The starting design was a 68-residue minibinder that lay with its first helix against the target, a HIT family protein from Gammaproteobacteria.

Target sequence: MSVKLHPQLQADTYTLGQICDCTLLLHKNALIPWFILVPDTNENEIFKLTANHQAQINNATNQLAHFVESHFKTDKLNIATIGNIVAQLHIHIIGRFTDDFCWPAPVWGQADFAEYKEQDLLSIKQTLIDNKLIFI

Starting design: GEKERQAEITPLRIRLLRRLARGKRMSKEYARAARTPGMSKNPAEDAREAREEARLAREARRKLKKLP

Structure prediction before any mutation:
Amino acid sequence: MSVKLHPQLQADTYTLGQICDCTLLLHKNALIPWFILVPDTNENEIFKLTANHQAQINNATNQLAHFVESHFKTDKLNIATIGNIVAQLHIHIIGRFTDDFCWPAPVWGQADFAEYKEQDLLSIKQTLIDNKLIFI
Amino acid sequence: GEKERQAEITPLRIRLLRRLARGKRMSKEYARAARTPGMSKNPAEDAREAREEARLAREARRKLKKLP
């Protein structure tokens, strides 16, 4: 990993690899395809980054969003930065479905949870590698 | 091959997991509405919706058990 992750991010996620200059994480809750990009920076806000670095992050976000939409057949994407608990800059890319467990509410604050099976986690990682979206 | 089959199974399992979770949540909410005085315009309809959501949850659970 090229950037040190905040302990809470490490605890809540699996690390999948690198996409562009970002670390790609998968939130542990299997109920929803919930990906997180962590840019290689000490800044906590996107607007403080150089224009070139912001463009690189946007490119990683777009590539990941296309994959999430295609692979999971999503109805919508939720793409957001929050940062109230974990200040380290991280961007959520979340696949949403009109019949998902909490539609239309955002996924934050929901207690519903399911674990990934190891085979599914490995499959998601391998599919990302096969599509040349991540490297390890 | 085996990787391609698993790549199709994984999104399906995740879809079934979220349908199961939604069906359980919505069944409880409809049932609560049906039995709570003043909460429902049509308690009989909400009771039927609760039963249908419970059926969908059971169906998702059955399908999950059949996946490798």
């Amino acid at each position: 990993m090229s950037v040190k992750l905040h302990p809470q991010l490490q605890a809540d996620t699996y690390t999948l690899g690198q996409i562009c200059d970002c670390t790609l994480l998968l939130h542990k809750n299997a109920l929803i395809p919930w990906f997180i990009l962590v840019p290689d920076t000490n800044e906590n806000e996107i607007f403080k980054l150089t224009a070139n670095h912001q463009a690189q992050i946007n490119n990683a976000t777009n590539q990941l969003a296309h994959f999430v939409e295609s692979h999971f057949k999503t109805d919508k994407l939720n793409i957001a930065t929050i940062g109230n608990i974990v200040a380290q800059l991280h961007i959520h890319i979340i696949g949403r479905f009109t019949d998902d467990f909490c539609w239309p509410a955002p996924v934050w604050g929901q207690a519903d949870f399911a674990e990934y099976k190891e085979q599914d986690l490995l499959s998601i990682k391998q599919t990302l590698i096969d599509n040349k979206l991540i490297f390890i | 091959g085996e990787k391609e089959r698993q790549a199709e199974i994984t999104p399906l399992r995740i879809r079934l997991l979220r349908r199961l979770a939604r069906g359980k949540r919505m069944s409880k909410e409809y049932a609560r509405a049906a039995r709570t005085p003043g909460m429902s315009k049509n308690p009989a309809e909400d009771a039927r919706e609760a039963r249908e959501e419970a059926r969908l949850a059971r169906e998702a659970r059955r399908k999950l058990k059949k996946l490798p």

The early turns of that helix, including binder Lys3, Gln6, Thr10 and Arg13, followed a target helix running through Asp120 to Asp130. Binder Pro11 touched target His71, while Ile14, Leu17 and Ala21 met target loops, as did Arg18, Arg19, Arg22 and Arg25. Each candidate was made from the template, meaning the best design so far, and compared with it. All structures and effects on binding here are a model's informed guesses, not measurements.

## Candidate 1: K3Y and Q6Y

For the K3Y and Q6Y variant, the predicted strength of binding shrank. Tyr3 traded lysine's salt bridge to target Asp130 for a hydrogen bond. Tyr6 lost glutamine's hydrogen bond to target Asp120, although its backbone bonded to target Ser123. The binder's Pro68 also released target Gln119. Neither tyrosine could be blamed individually.

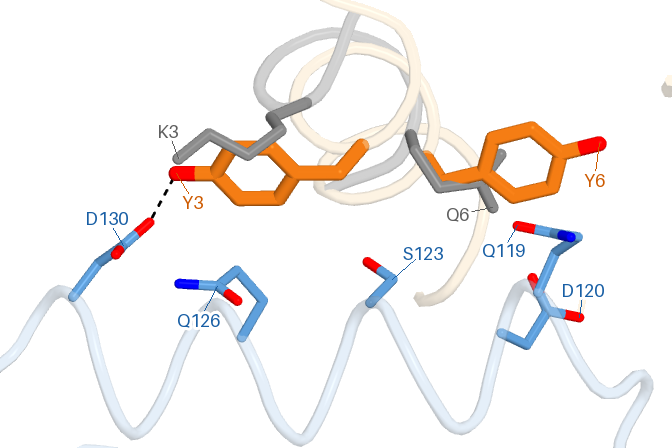
K3Y and Q6Y near target Asp120, Ser123 and Asp130, with old side chains gray, new ones orange and target residues blue. The close-ups each come from a single predicted structure, whose polar contacts are dashed; the text follows the consensus of the predictions, so the two can differ.

## Candidate 2: K3R and P11V

Computationally, the binder carrying K3R and P11V bound more favorably than the template. Arg3 kept the salt bridge to target Asp130 and also reached Gln126. Val11 touched target Phe72 as well as His71, and removing a proline may have steadied the helix. Binder Gln6 lost its bond to target Asp120. Both substitutions were carried forward.

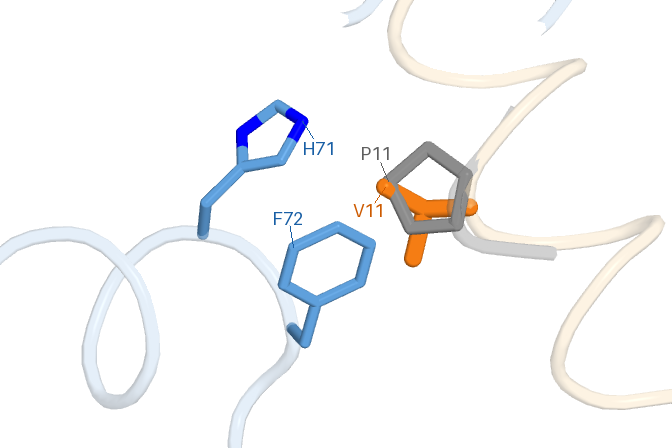
P11V beside target His71 and Phe72.

## Candidate 3: R18G

The short version for R18G: better predicted binding. Arg18 had rested against target Phe97 and Asp100, whereas glycine only grazed that loop. Binder Arg15 now met target Phe97 and formed a salt bridge with Asp99, and binder Ile14 reached target Ile32. Removing the bulky arginine probably let its neighbors settle. This candidate became the template.

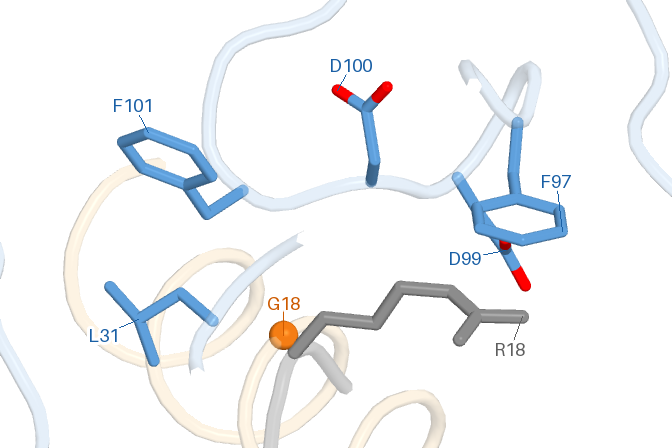
R18G near target Leu31, Phe97, Asp99, Asp100 and Phe101.

## Candidate 4: R15Y and R19V

With R15Y and R19V, the predicted strength of binding persisted. Tyr15 stayed against target Phe97 and replaced the Asp99 salt bridge with a hydrogen bond. The shorter Val19 almost lost touch with that aspartate, suggesting that neither arginine was essential. The template was unchanged.

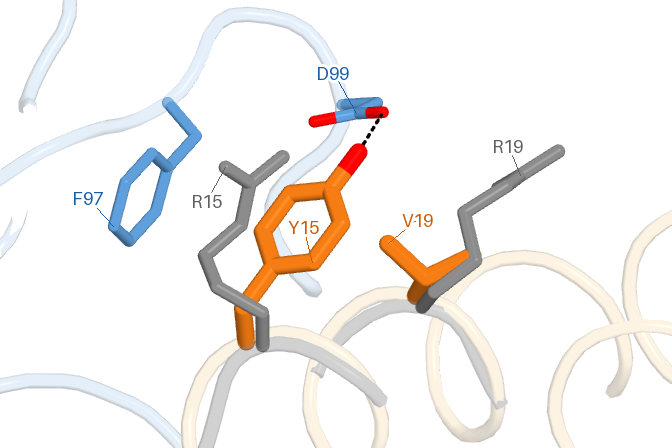
R15Y and R19V beside target Phe97 and Asp99.

## Candidate 5: A21L

In the model, the binder carrying A21L bound less favorably than the template. Leucine kept alanine's contact with target Leu31 and extended to Asp112. Pressing a larger nonpolar group against a carboxylate may have caused crowding or displaced water without compensation.

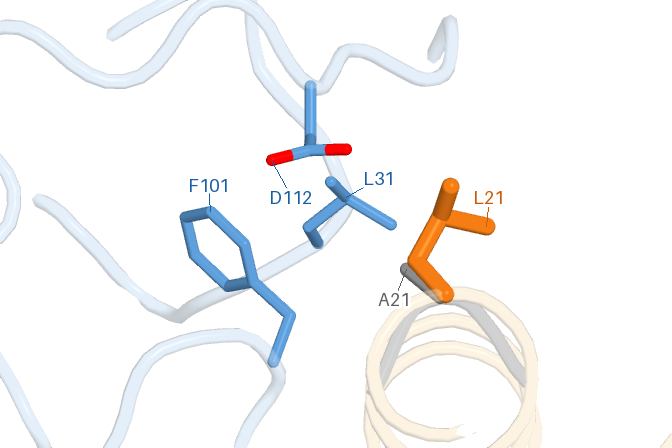
A21L among target Leu31, Phe101 and Asp112.

## Candidate 6: T10W

The short version for T10W: far worse predicted binding. Thr10 had nestled against target Ile124 and hydrogen-bonded to Asp120. Tryptophan spread to target His71, Phe72, Ser123 and Thr127 but lost that bond. The extra contact apparently could not make up for replacing a small polar side chain with a bulky ring.

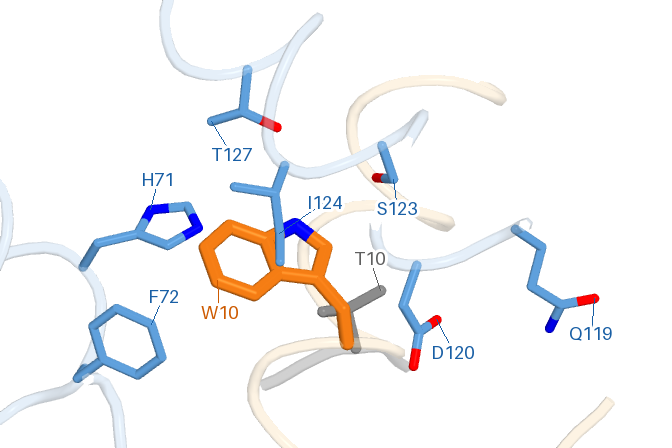
T10W among target His71, Phe72, Asp120, Ser123, Ile124 and Thr127.

## Candidate 7: R15H and R22P

For the R15H and R22P variant, predicted binding weakened sharply. The model could not place this binder reliably, so its new contacts were unknown. Arg15 had paired with target Asp99, and Arg22 had hydrogen-bonded to the target backbone at Asp100 and Trp103. Proline cannot donate such bonds and disrupts helices, making it the likelier cause.

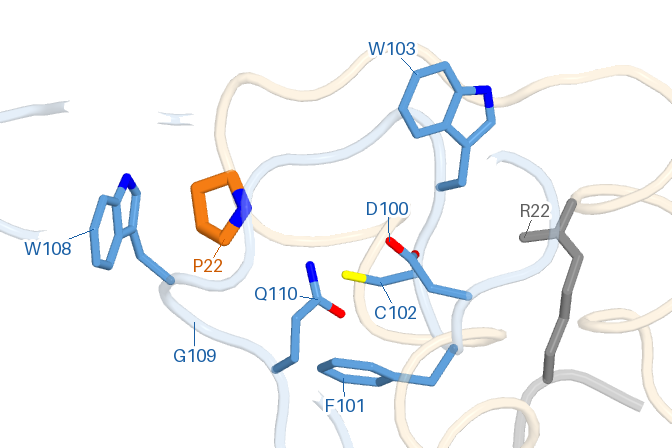
R22P near target Asp100, Phe101 and Trp103, with the variant laid onto the template's pose.

## Candidate 8: Q6S

Computationally, the binder carrying Q6S bound comparably to the template. Gln6 had only skimmed the target, so there was probably little to lose. Binder Ser6, Ala7 and Thr10 gained hydrogen bonds to target Ser123, while binder Arg25 let go of target Gln110 and Asp112. The substitution was not kept.

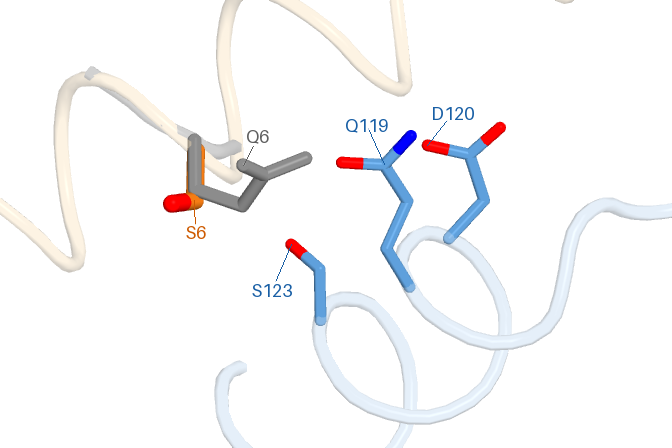
Q6S beside target Gln119, Asp120 and Ser123.

## Candidate 9: T10Q and L17E

The short version for T10Q and L17E: much poorer predicted binding. No dependable arrangement of the complex emerged. Glutamine may have been too long for threonine's place by target Asp120, while glutamate put a charge where leucine had covered target Ala114. Either could have been responsible.

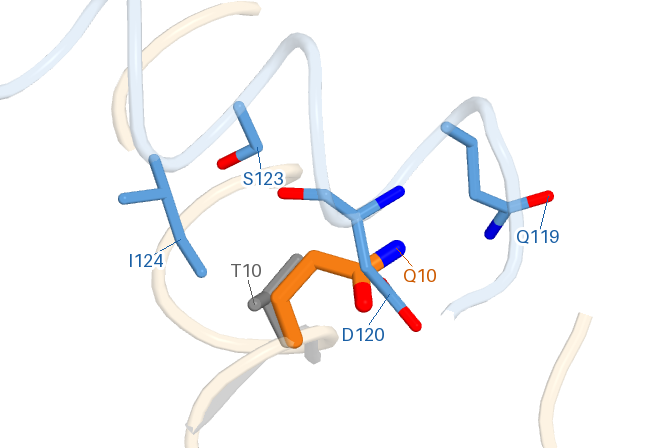
T10Q near target Asp120, Ser123 and Ile124, with the variant laid onto the template's pose.

## Candidate 10: V11F and R22L

With V11F and R22L, the expected strength of binding fell. Phe11 met target His71 and Phe72, as valine had. Leu22 still lay along target Asp99 to Phe101 but could not make arginine's hydrogen bonds to the target backbone. That loss was a plausible cause, though the pairing left it unproven.

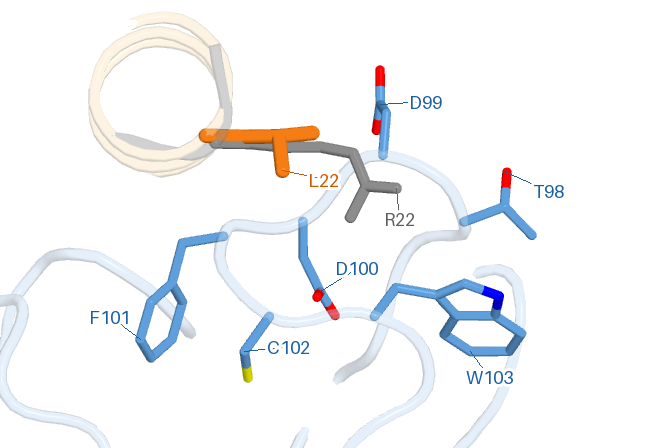
R22L against target Asp99, Asp100, Phe101 and Trp103.

## Candidate 11: V11R

In the model, the binder carrying V11R bound about as well as the template. Arginine kept the contact with target Phe72 and exchanged His71 for Lys73. Its long aliphatic stem may have stood in for valine. The template kept Val11.

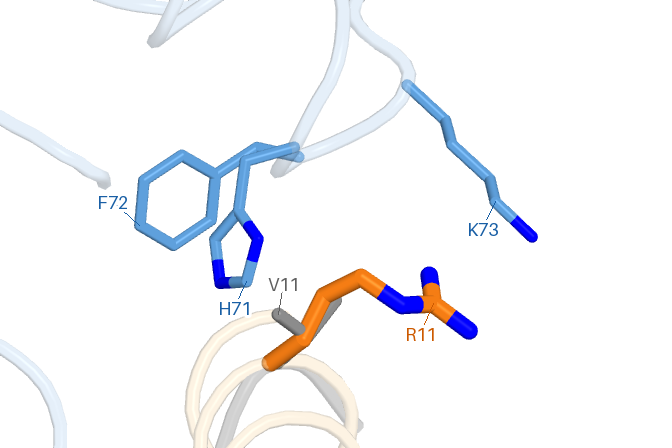
V11R beside target His71, Phe72 and Lys73.

## Candidate 12: R15Y

The short version for R15Y alone: no real change in predicted binding. Tyrosine again leaned on target Phe97 and hydrogen-bonded to Asp99, which seemed an adequate replacement for the salt bridge. Binder Arg25 lost its bond to target Gln110 without evident cost. Arg15 stayed in the template.

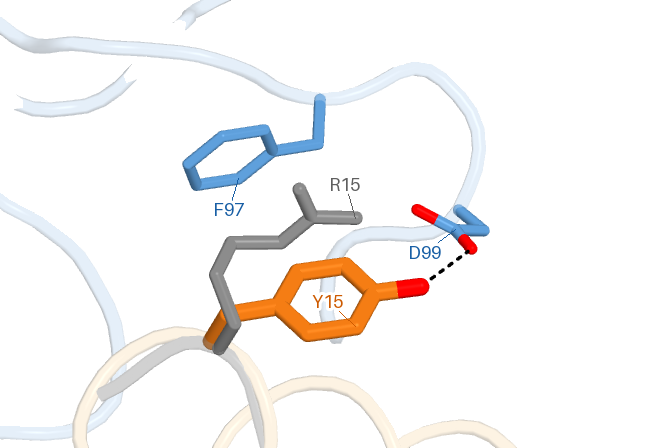
R15Y against target Phe97 and Asp99.

## Candidate 13: R25A

For the R25A variant, the predicted strength of binding held. Arg25 had hydrogen-bonded to target Gln110 and the Phe101 backbone and formed a salt bridge with Asp112, while alanine made no lasting contact. Polar interactions at an interface's edge compete with water, which may explain their small net worth. The template was retained.

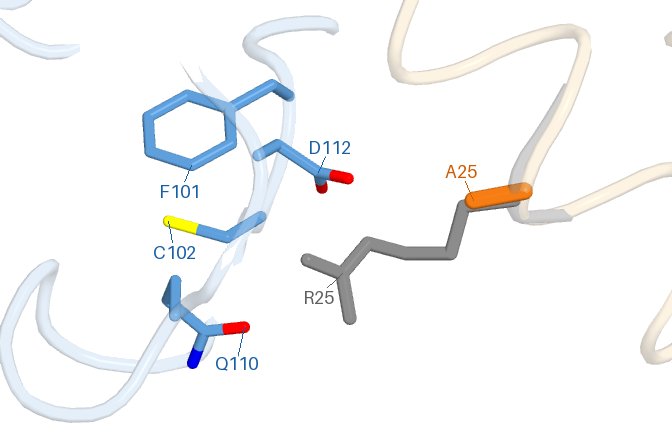
R25A near target Phe101, Gln110 and Asp112.

## Candidate 14: R25S

Computationally, the binder carrying R25S bound on a par with the template. Like alanine, serine was too short to maintain arginine's links to target Phe101, Gln110 and Asp112. This supported the inference that they contributed little, and the substitution was not adopted.

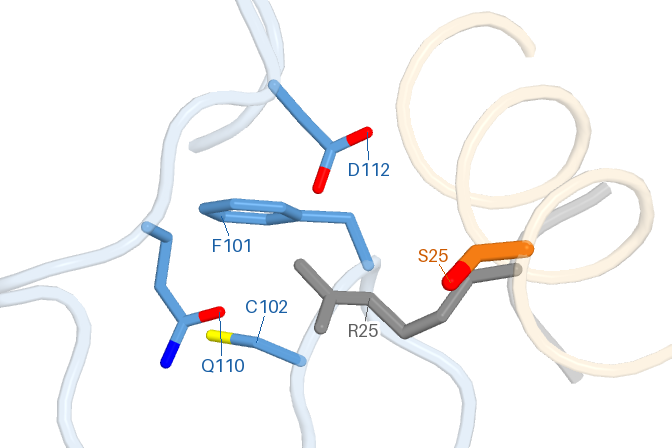
R25S near target Phe101, Gln110 and Asp112.

## Candidate 15: T10I and I14F

The short version for T10I and I14F: far weaker predicted binding. Ile10 still touched target Asp120 and Ile124 but lacked threonine's hydrogen-bonding hydroxyl. Phe14 extended beyond target Ile32, Pro33 and Tyr116 to Ala30, Leu31 and Phe72. Binder Arg13 also came close to the like-charged target Lys117. The lost bond, an overfilled site or both may have contributed.

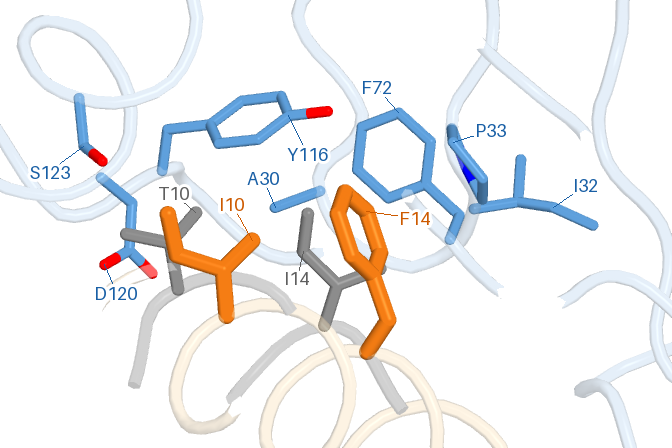
T10I and I14F among target Ile32, Pro33, Phe72, Tyr116 and Asp120.

## Candidate 16: R13F

For the R13F variant, the predicted strength of binding declined. Phenylalanine remained against target Lys117 and Asp120 but could not form arginine's salt bridge with that aspartate. With the neighbors unchanged, the missing charge was the most likely explanation.

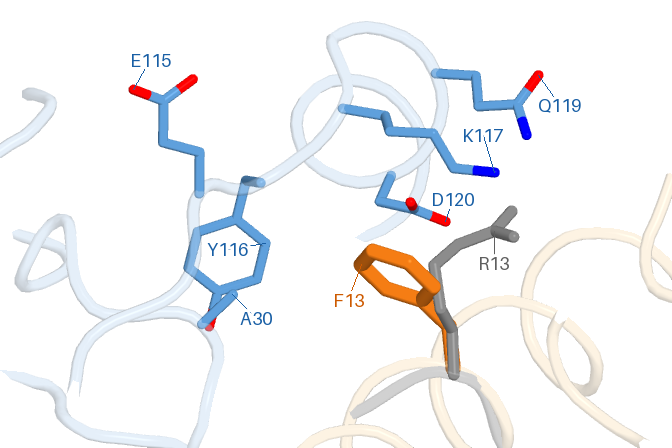
R13F beside target Tyr116, Lys117 and Asp120.

## Candidate 17: R15H

In the model, the binder carrying R15H bound comparably to the template, which stayed in place. Histidine, like tyrosine, touched target Phe97 and offered Asp99 a hydrogen bond instead of a salt bridge. Its harmlessness here pointed to R22P as the main problem in candidate 7.

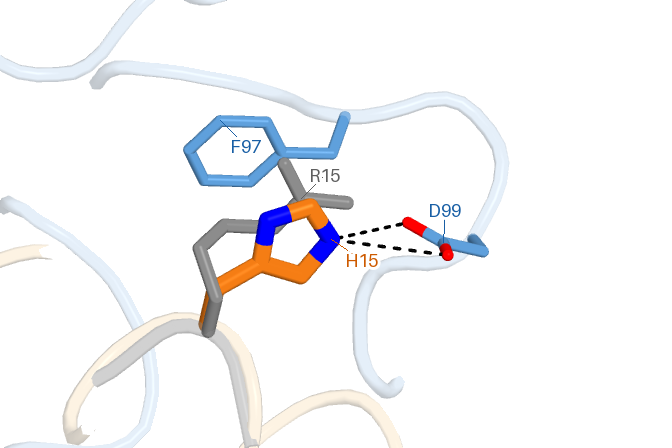
R15H against target Phe97 and Asp99.

## Candidate 18: I9A and R19K

The short version for I9A and R19K: essentially unchanged predicted binding. Ile9 had merely brushed target Gln119, and alanine made no consistent contact. Lys19 added a salt bridge to target Asp99, which arginine had only touched, but the pair brought no net benefit and was not kept.

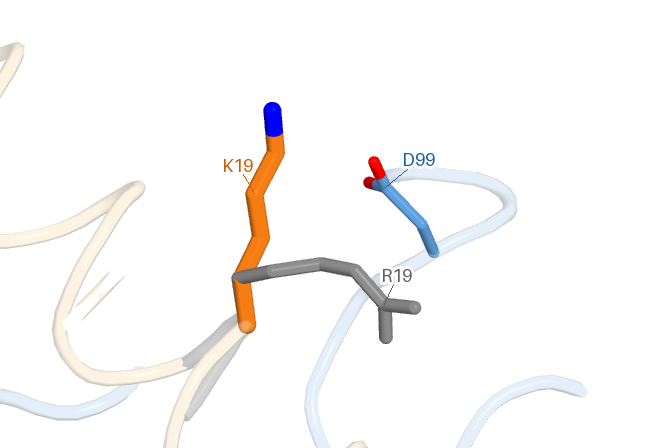
R19K beside target Asp99.

## Candidate 19: R3S

For the R3S variant, the predicted strength of binding persisted, and the template stood. Serine gave up the salt bridge to target Asp130 and scarcely reached Gln126. The charge therefore seemed dispensable, hinting that P11V had supplied the gain in candidate 2, although it was never tried alone.

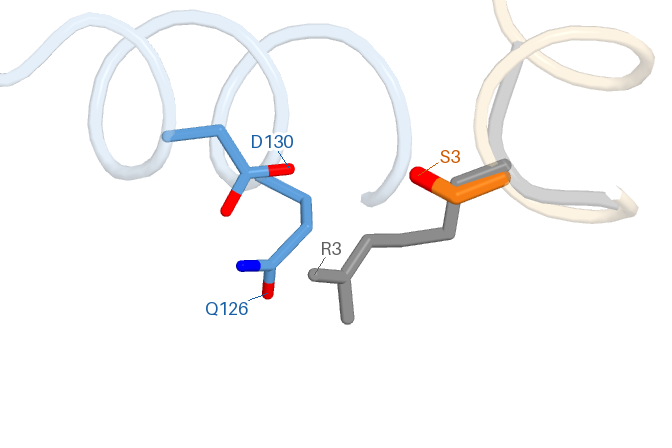
R3S near target Gln126 and Asp130.

## What the predictions favored

The best design overall was candidate 3, carrying K3R, P11V and R18G. Its interface was modelled with confidence, and it was predicted to bind far better than the starting design.

Final design: GERERQAEITVLRIRLLGRLARGKRMSKEYARAARTPGMSKNPAEDAREAREEARLAREARRKLKKLP

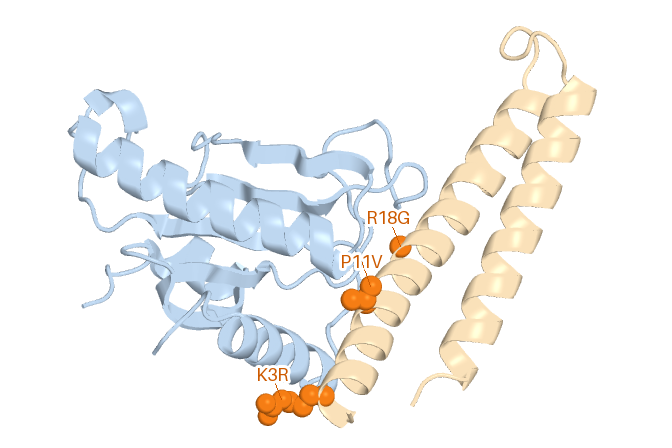
The whole final complex, with the target pale blue, the binder pale orange and the side chains that differ from the start as orange spheres.

The predictions favored a helix that gave target Asp120 polar partners: a small hydrogen-bonding threonine at binder position 10 and a positive arginine at 13. Arg22, bonded to the target backbone at Asp100 and Trp103, appeared to be another anchor. Between them, the preferred residues were nonpolar Ile14 and Leu17, glycine at 18 and a small alanine at 21. The evidence for positions 14, 17 and 22 came only from paired substitutions.

Binder position 11 accepted valine or arginine against target Phe72, and position 15 accepted arginine, tyrosine or histidine, each able to touch target Phe97 and bond to Asp99. Positions 3, 6, 9, 19 and 25 tolerated smaller side chains. The predictions argued against added bulk at 10 or 21, removing the charge at 13 and, less directly, a large ring at 14, an acid at 17, or proline or leucine at 22.